# Designing a minibinder for an Acetobacter indonesiensis transcriptional regulator

Our target is a transcriptional regulator from Acetobacter indonesiensis, possibly just one domain of it.

Target sequence: MDQKLDQIDRSILRALQQDASLSQRDLAERVGMSQNACWRRLQALRATGVLQGETARINRAATELDLTVFVLIKTRHHAQDWLNNFKKIILSIPNIVDFYRIAGEYDYMLKIVARDMNAFDAIYRQMIEKIDIDTVTSYMAMEAIADNRPLPL

Starting binder: GIKYTPEEEKLKKFKLKEVVELLKKEGGKKGAEAIREFFELRHKLLRQAKKSPDKVKFFEEELKKSKDPEKKFVLLALISQYEELEAQ

A model of the two together, with the target as the first chain:
Amino acid sequence: MDQKLDQIDRSILRALQQDASLSQRDLAERVGMSQNACWRRLQALRATGVLQGETARINRAATELDLTVFVLIKTRHHAQDWLNNFKKIILSIPNIVDFYRIAGEYDYMLKIVARDMNAFDAIYRQMIEKIDIDTVTSYMAMEAIADNRPLPL
Amino acid sequence: GIKYTPEEEKLKKFKLKEVVELLKKEGGKKGAEAIREFFELRHKLLRQAKKSPDKVKFFEEELKKSKDPEKKFVLLALISQYEELEAQ
């Protein structure tokens, strides 16, 4: 049995990405199916791990986390123990909201959110005290034109 | 410690937030690039100083070697910051 999303599954997920507070009845209406069929689809999506739960969306401007910095990291260390410790340290820093291993000249890309440049500098100093990083370059986001948009299902 | 020129003493008084505001006054895209360059050099120097047991001494030795006014400014800000931290 293939675990592929069909058009009905995609409609459900699209609706939930727009408003996860929809009642079972309203969700089923929006998708054009019975409440029971919709509920069975939802349970399957949860059971397979496609639907991983719900979170709140927060107006970031109200949080005073006004600065976003994209940090590209190159490391000379490739031993598994070093890499495991590196990932552990990065994941322990709550201001690092995205963490990617990437291909190219750099090995990792971080998205860091902070109050201001002074707060970002403190986060940076915390990182380099714990991790031996060969090269780092940082790009400040001047404007978040679009951020965290729904997946294009 | 070393002896600083009067100009260097003035530059050492800038706090990091003041440096950001000063560089923003360059305006628009140029201001943003100046801020990026300042922090890139600052962070490079911090990585180089990681293994030094005396951060202030490390930055003072780099200051003596440097003829680049931008690098000297970054170094003076670092020296001031770490002198303050060590005095606590």
């Amino acid at each position: 049995m293939d675990q592929k999303l069909d058009q009905i599954d995609r409609s459900i997920l699209r609706a939930l990405q727009q408003d996860a507070s929809l009642s079972q009845r309203d969700l089923a209406e929006r998708v054009g199916m019975s409440q029971n069929a919709c509920w069975r689809r939802l349970q399957a999506l949860r059971a397979t791990g496609v639907l991983q739960g719900e979170t709140a969306r927060i107006n970031r401007a109200a949080t005073e986390l006004d600065l976003t910095v994209f940090v590209l990291i190159k490391t000379r260390h490739h031993a598994q123990d070093w890499l495991n410790n590196f990932k552990k340290i990065i994941l322990s820093i709550p201001n690092i909201v995205d963490f990617y291993r990437i291909a190219g000249e750099y090995d990792y890309m971080l998205k860091i959110v902070a109050r201001d440049m002074n707060a970002f500098d403190a986060i940076y100093r915390q990182m380099i005290e714990k991790i031996d990083i060969d090269t780092v370059t940082s790009y400040m986001a001047m404007e978040a034109i679009a951020d965290n948009r729904p997946l294009p299902l | 410690g070393i002896k600083y020129t009067p100009e260097e003493e003035k530059l050492k008084k800038f706090k990091l937030k003041e440096v950001v505001e000063l560089l923003k006054k360059e305006g628009g895209k140029k201001g943003a690039e100046a801020i990026r360059e300042f922090f890139e050099l600052r962070h490079k120097l911090l990585r180089q100083a990681k293994k030094s047991p005396d951060k202030v001494k490390f930055f003072e030795e780099e200051l003596k070697k440097s003829k680049d006014p931008e690098k000297k400014f970054v170094l003076l800000a670092l020296i001031s910051q770490y002198e303050e931290l060590e005095a606590q």

Every structure and binding effect here is predicted, and none has been measured.

## Step 1: Tyrosine in place of Leu16, tryptophan in place of Tyr82

We begin with the starting binder as the template. Its Leu16, on helix 2, rests against the target's Asn118 and Asp121, while Tyr82, on helix 5, grazes Arg125. The calculation strongly disfavors the pair and finds no reliable binding arrangement. Either larger side chain might crowd the interface.

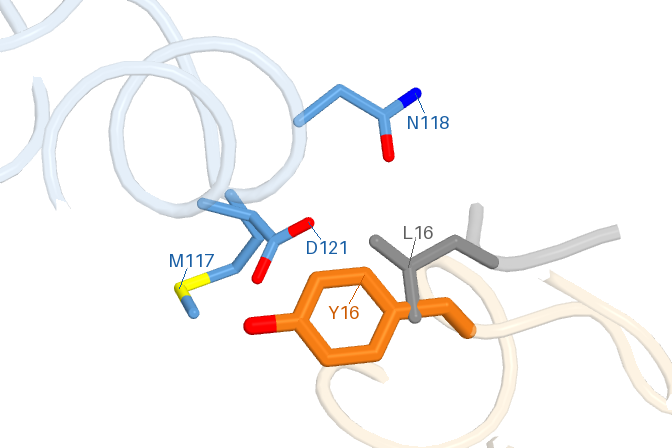
Tyrosine in place of Leu16 near Met117, Asn118 and Asp121, with the old side chain gray, the new orange and target residues blue. Only one of the repeated predictions is pictured each time, with dashes for its possible hydrogen bonds; some don't hold up in repeat predictions, and the text doesn't count them.

## Step 2: Lysine in place of Phe39, tryptophan in place of Arg42, phenylalanine in place of His43

On helix 3, Phe39 touches the target's Met117 and Asp121, Arg42 forms a salt bridge with Asp121, and His43 hydrogen-bonds to it beside Phe120 and Tyr124. This combination is heavily disfavored, leaving the placement uncertain. Removing two polar partners of Asp121 while putting charge near methionine may be too costly.

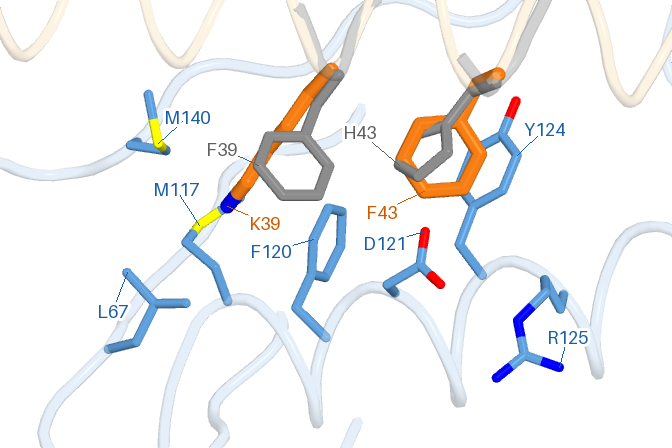
Phenylalanine in place of His43 and lysine in place of Phe39, overlaid on the earlier pose near the target's Met117, Phe120, Asp121 and Tyr124.

## Step 3: Tyrosine in place of Leu46

Further along helix 3, Leu46 leans on the target's Arg125. The substitution is disfavored by the calculation, and no dependable pose emerges. Perhaps this template cannot accommodate the ring.

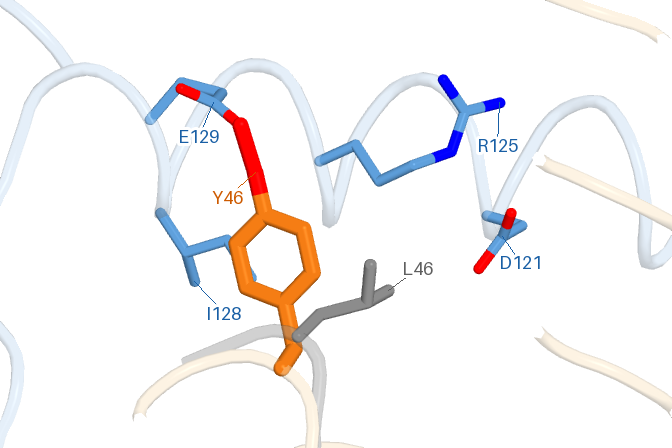
Tyrosine in place of Leu46, near the target's Asp121, Arg125, Ile128 and Glu129.

## Step 4: Tryptophan in place of Phe39, tyrosine in place of Lys55

Phe39 lies against the target's Met117 and Asp121, whereas Lys55, on helix 4, only brushes Glu129. The calculation disfavors these by a wide margin, with no convincing complex. I suspect the more central position, 39, but we cannot separate the two.

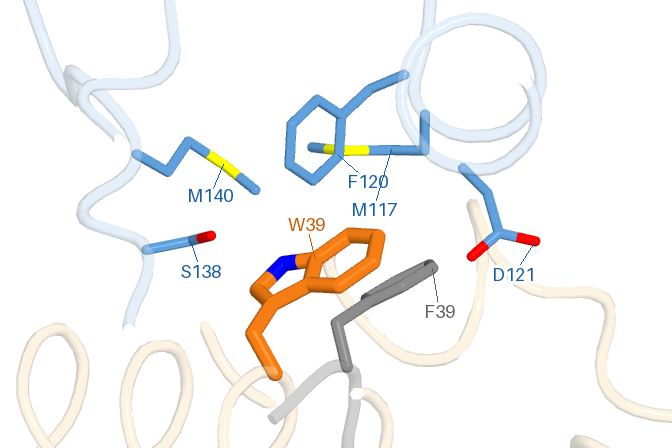
Tryptophan in place of Phe39, near the target's Met117, Phe120 and Asp121.

## Step 5: Histidine in place of Leu16, lysine in place of Ala32, valine in place of Glu40

Leu16 meets the target's Asn118 and Asp121, Ala32 touches Met142, and Glu40 hydrogen-bonds to Thr137 and the Ser138 backbone. The trio is strongly disfavored, and its docking is unresolved. Valine's side chain cannot make those bonds, which is one possible cause.

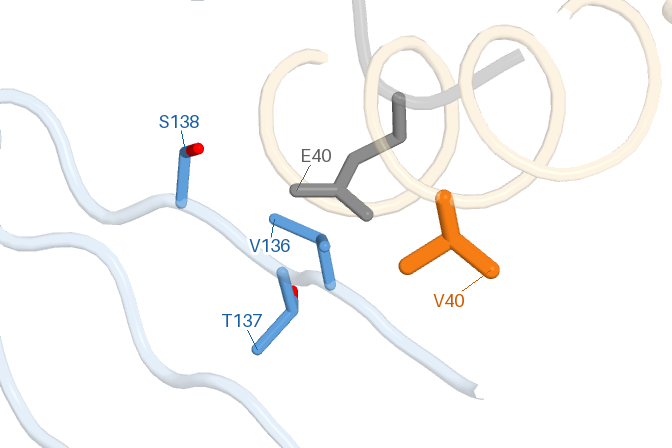
Valine in place of Glu40, beside the target's Val136, Thr137 and Ser138.

## Step 6: Methionine in place of Phe39, valine in place of Glu40

These neighbors link the target's helix, at Met117 and Asp121, with its strand, at Thr137 and Ser138. The calculation disfavors the pair and cannot place it reliably. Giving up both a rigid ring and hydrogen bonds may loosen helix 3's hold.

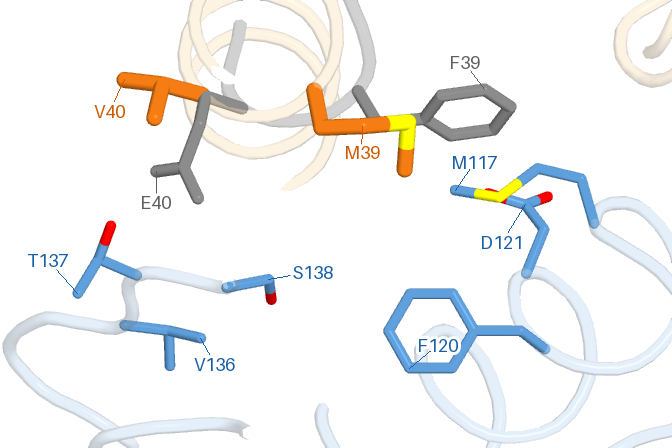
Methionine in place of Phe39 and valine in place of Glu40, near the target's Met117, Asp121, Thr137 and Ser138.

## Step 7: Glutamate in place of Ala32

Ala32, on helix 3, touches Met142 in a target loop. This substitution is favored by the calculation and enters the template. Glutamate keeps that contact, while the binder's Val20 loses Met117, so the contacts don't explain the gain.

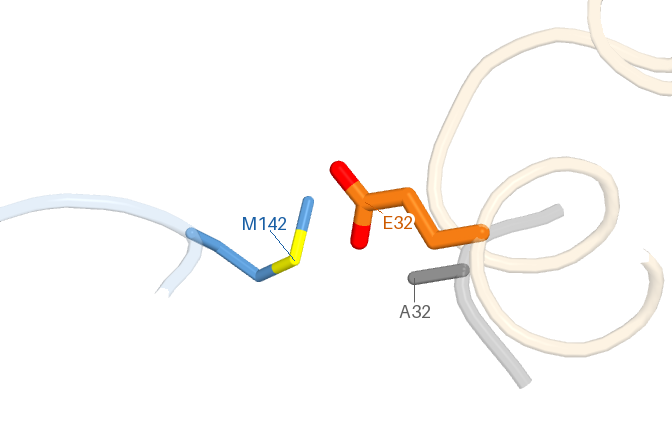
Glutamate in place of Ala32, beside the target's Met142.

## Step 8: Phenylalanine in place of Leu16, lysine in place of Glu40, valine in place of Lys55

Leu16 now touches the target's Asp121, Glu40 bonds to Thr137 and Ser138, and Lys55 skims Glu129. The result is heavily disfavored, without a credible pose. Extra bulk at 16 or reversed charge at 40 could be responsible.

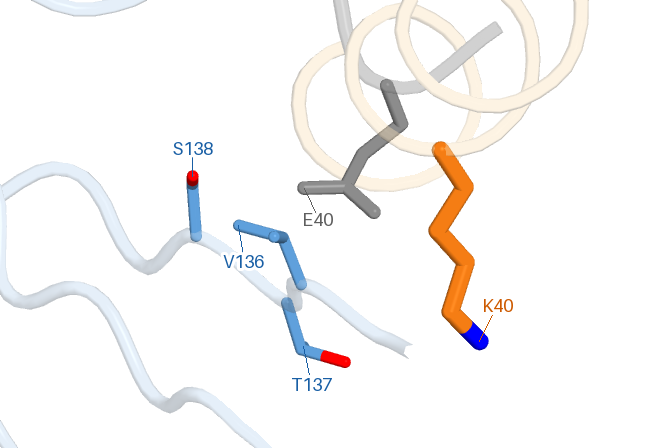
Lysine in place of Glu40, beside the target's Val136, Thr137 and Ser138.

## Step 9: Aspartate in place of Glu18, tyrosine in place of Arg42, serine in place of Gln81

Glu18 has no lasting target contact, and Gln81 grazes the target's Arg125. Arg42 pairs with Asp121 but sits near the similarly charged Arg125. The calculation favors the set, and we carry all three forward.

The binder shifts. Tyr42 hydrogen-bonds to the target's Asp121 and nestles against Met117, Phe120 and Tyr124, while Asp18 stays clear and Ser81 brushes Asn118. The binder's Lys17 gains a backbone bond to Asn118, and Glu40 loses its bond to Thr137. Tyrosine plausibly adds packing and relieves repulsion, though its share isn't isolated.

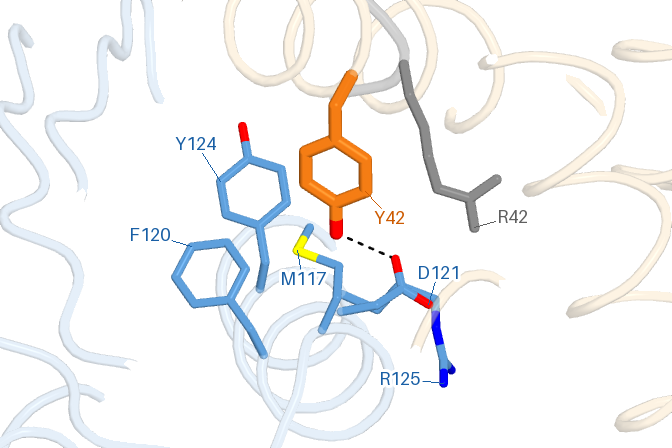
Tyrosine in place of Arg42, among the target's Met117, Phe120, Asp121, Tyr124 and Arg125.

## Step 10: Glycine in place of Leu16

In this template, Leu16 covers the target's Met117 and Asp121. Glycine is strongly disfavored by the calculation. Its backbone bonds to Asn118, but the side-chain packing disappears, and the binder's Lys17 loses Asn118. New polar contacts elsewhere don't compensate. Leucine's shape probably matters, and glycine may also destabilize the helix.

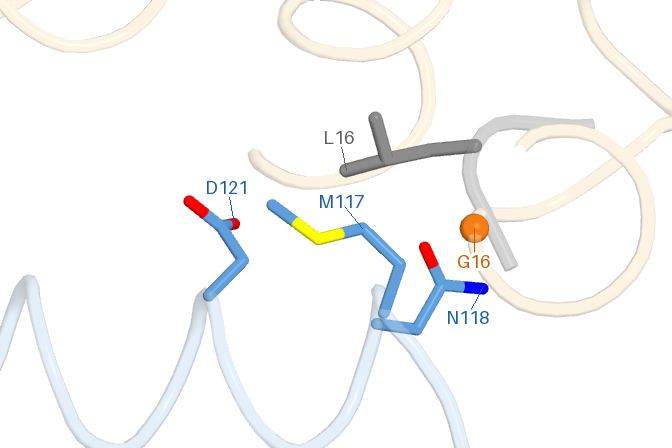
Glycine in place of Leu16, near the target's Met117, Asn118 and Asp121.

## Step 11: Alanine in place of Glu32, lysine in place of Glu62, valine in place of Ser81

Glu32 touches the target's Met142, Glu62 has no steady partner, and Ser81 just reaches Asn118. The calculation sharply disfavors this set and settles on no pose. Undoing step 7 may contribute, but these sparse contacts explain little.

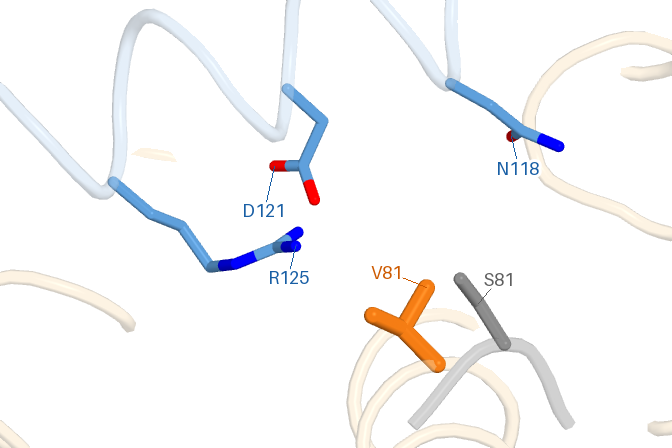
Valine in place of Ser81, near the target's Asn118, Asp121 and Arg125.

## Step 12: Histidine in place of Leu16, lysine in place of Ile35

Leu16 contacts the target's Met117 and Asp121, and Ile35 lies against Met140 and Met142. Together the substitutions are strongly disfavored, with no trustworthy placement. Polar groups probably suit these greasy methionines poorly.

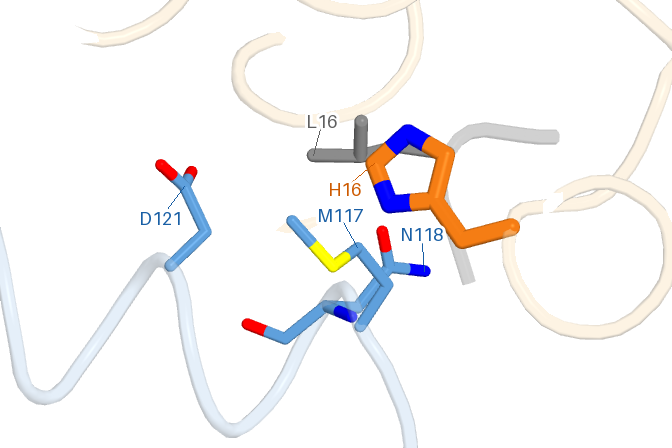
Histidine in place of Leu16, near the target's Met117, Asn118 and Asp121.

## Step 13: Tyrosine in place of Lys17, leucine in place of Lys24

On helix 2, Lys17 touches the target's Asp116 and Asn118, bonding to the latter through backbone, and Lys24 touches Met140. The calculation is essentially indifferent, so the template stays. Tyr17 keeps Asp116 and the backbone bond, while Leu24 meets Met142 instead. Some packing elsewhere is lost, perhaps offsetting any benefit.

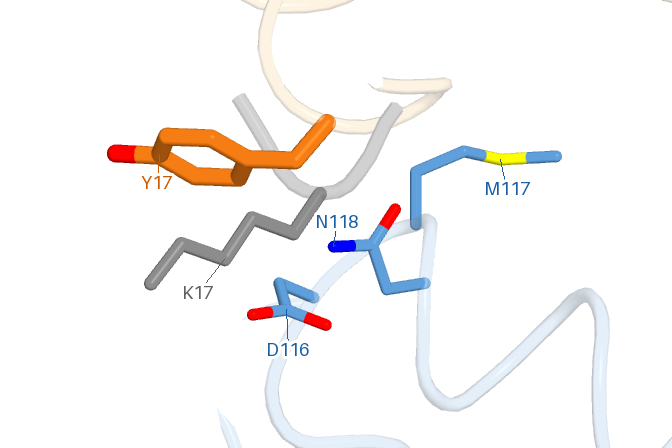
Tyrosine in place of Lys17, beside the target's Asp116, Met117 and Asn118.

## Step 14: Valine in place of Leu16, leucine in place of Phe38

Both original residues press on the target's Met117, and Leu16 also reaches Asp121. The pair is heavily disfavored, and the pose becomes uncertain. Both replacements are hydrophobic but smaller, so they may leave Met117 poorly covered.

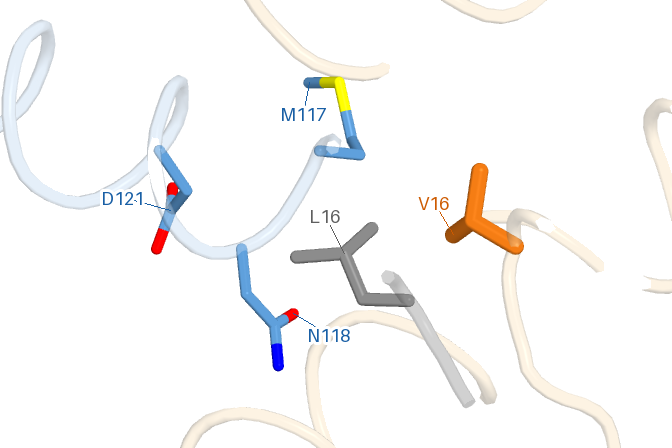
Valine in place of Leu16, overlaid on the earlier pose near the target's Met117, Asn118 and Asp121.

## Step 15: Lysine in place of Leu16, isoleucine in place of Lys24, tyrosine in place of Phe39

Leu16 meets the target's Met117 and Asp121, and Lys24 meets Met140. Phe39 now sits among Val69, Met117, Phe120, Ser138 and Met140. The calculation strongly disfavors the combination, yielding no reliable complex. Burying a charge or a hydroxyl in these largely nonpolar surroundings could be the problem.

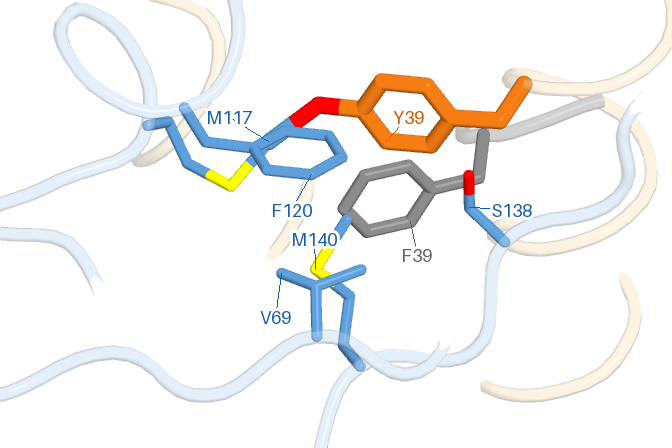
Tyrosine in place of Phe39, among the target's Val69, Met117, Phe120, Ser138 and Met140.

## Step 16: Tyrosine in place of Leu46, tyrosine in place of Val74

Leu46 now rests on the target's Tyr124 and Ile128, while Val74, on helix 5, has no steady target contact. This pair is strongly favored by the calculation and joins the template.

Tyr46 hydrogen-bonds to the target's Asp121 and lies along Tyr124, Arg125 and Ile128. Tyr74 stays off the interface, and the binder's Lys50 gains a salt bridge with Asp132. Recall that tyrosine at 46 was disfavored in step 3. The shifted pose may now give it room, although Tyr74 could also be helping indirectly.

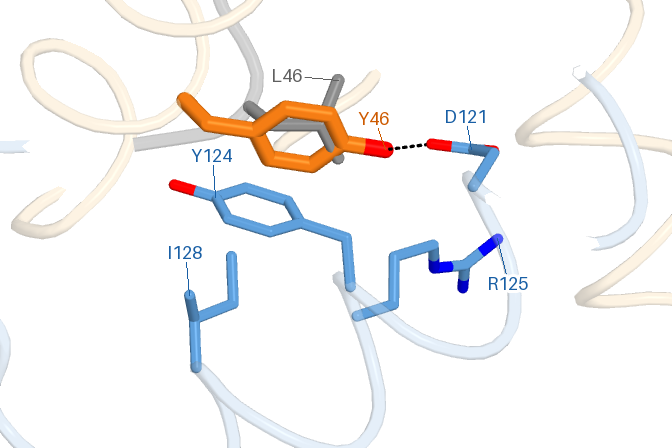
Tyrosine in place of Leu46, among the target's Asp121, Tyr124, Arg125 and Ile128.

## Step 17: Leucine in place of Val20

Val20, on helix 2, touches the target's Met117 and Met140. The calculation has no real preference, and we keep valine. Leucine additionally reaches the target's Leu67, but the binder's Glu32 loses Met142, possibly an even trade.

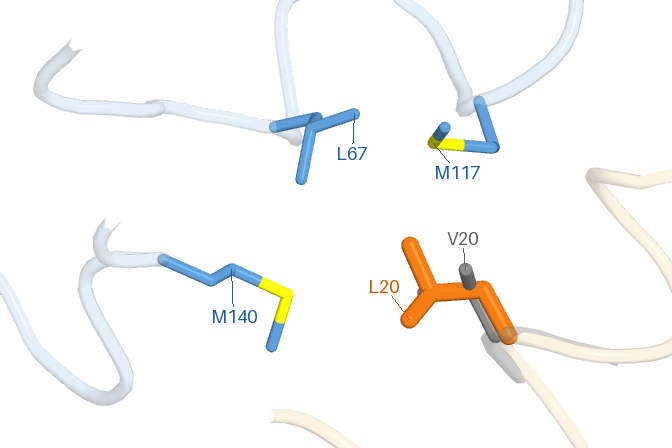
Leucine in place of Val20, near the target's Leu67, Met117 and Met140.

## The resulting design

The best design is the template from step 16, strongly favored over the start and with a confidently predicted interface. It carries Asp18, Glu32, Tyr42, Tyr46, Tyr74 and Ser81.

Final binder: GIKYTPEEEKLKKFKLKDVVELLKKEGGKKGEEAIREFFELYHKLYRQAKKSPDKVKFFEEELKKSKDPEKKFYLLALISSYEELEAQ

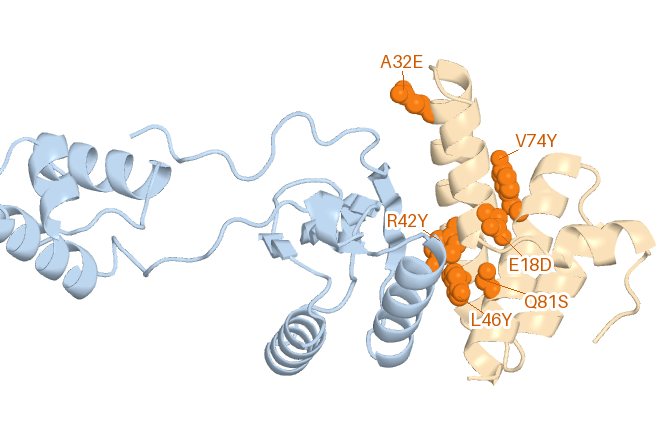
The final complex, with the target pale blue, the binder pale orange and side chains that differ from the start as orange spheres.

## What this target wants

The predictions favor nonpolar cover for the target's Met117, Met140 and Met142, supplied by the binder's Leu16, Val20, Ile35, Phe38 and Phe39. Position 20 also accepts leucine, and glutamate is preferred to alanine at 32.

Around the target's Asp121 and Tyr124, the favored design uses tyrosines at 42 and 46, combining ring packing with hydrogen bonds to Asp121. Both arrived with other substitutions, and Tyr46 was disfavored alone on the starting binder. The binder's His43 bonds to the target's Tyr124 and Ser138, while salt bridges join binder Lys50 to Asp132 and binder Glu86 to Arg125.

The predictions argue against replacing Leu16 or Phe39, and against putting lysine at 35. Every such variant is disfavored, though only glycine at 16 was tested alone.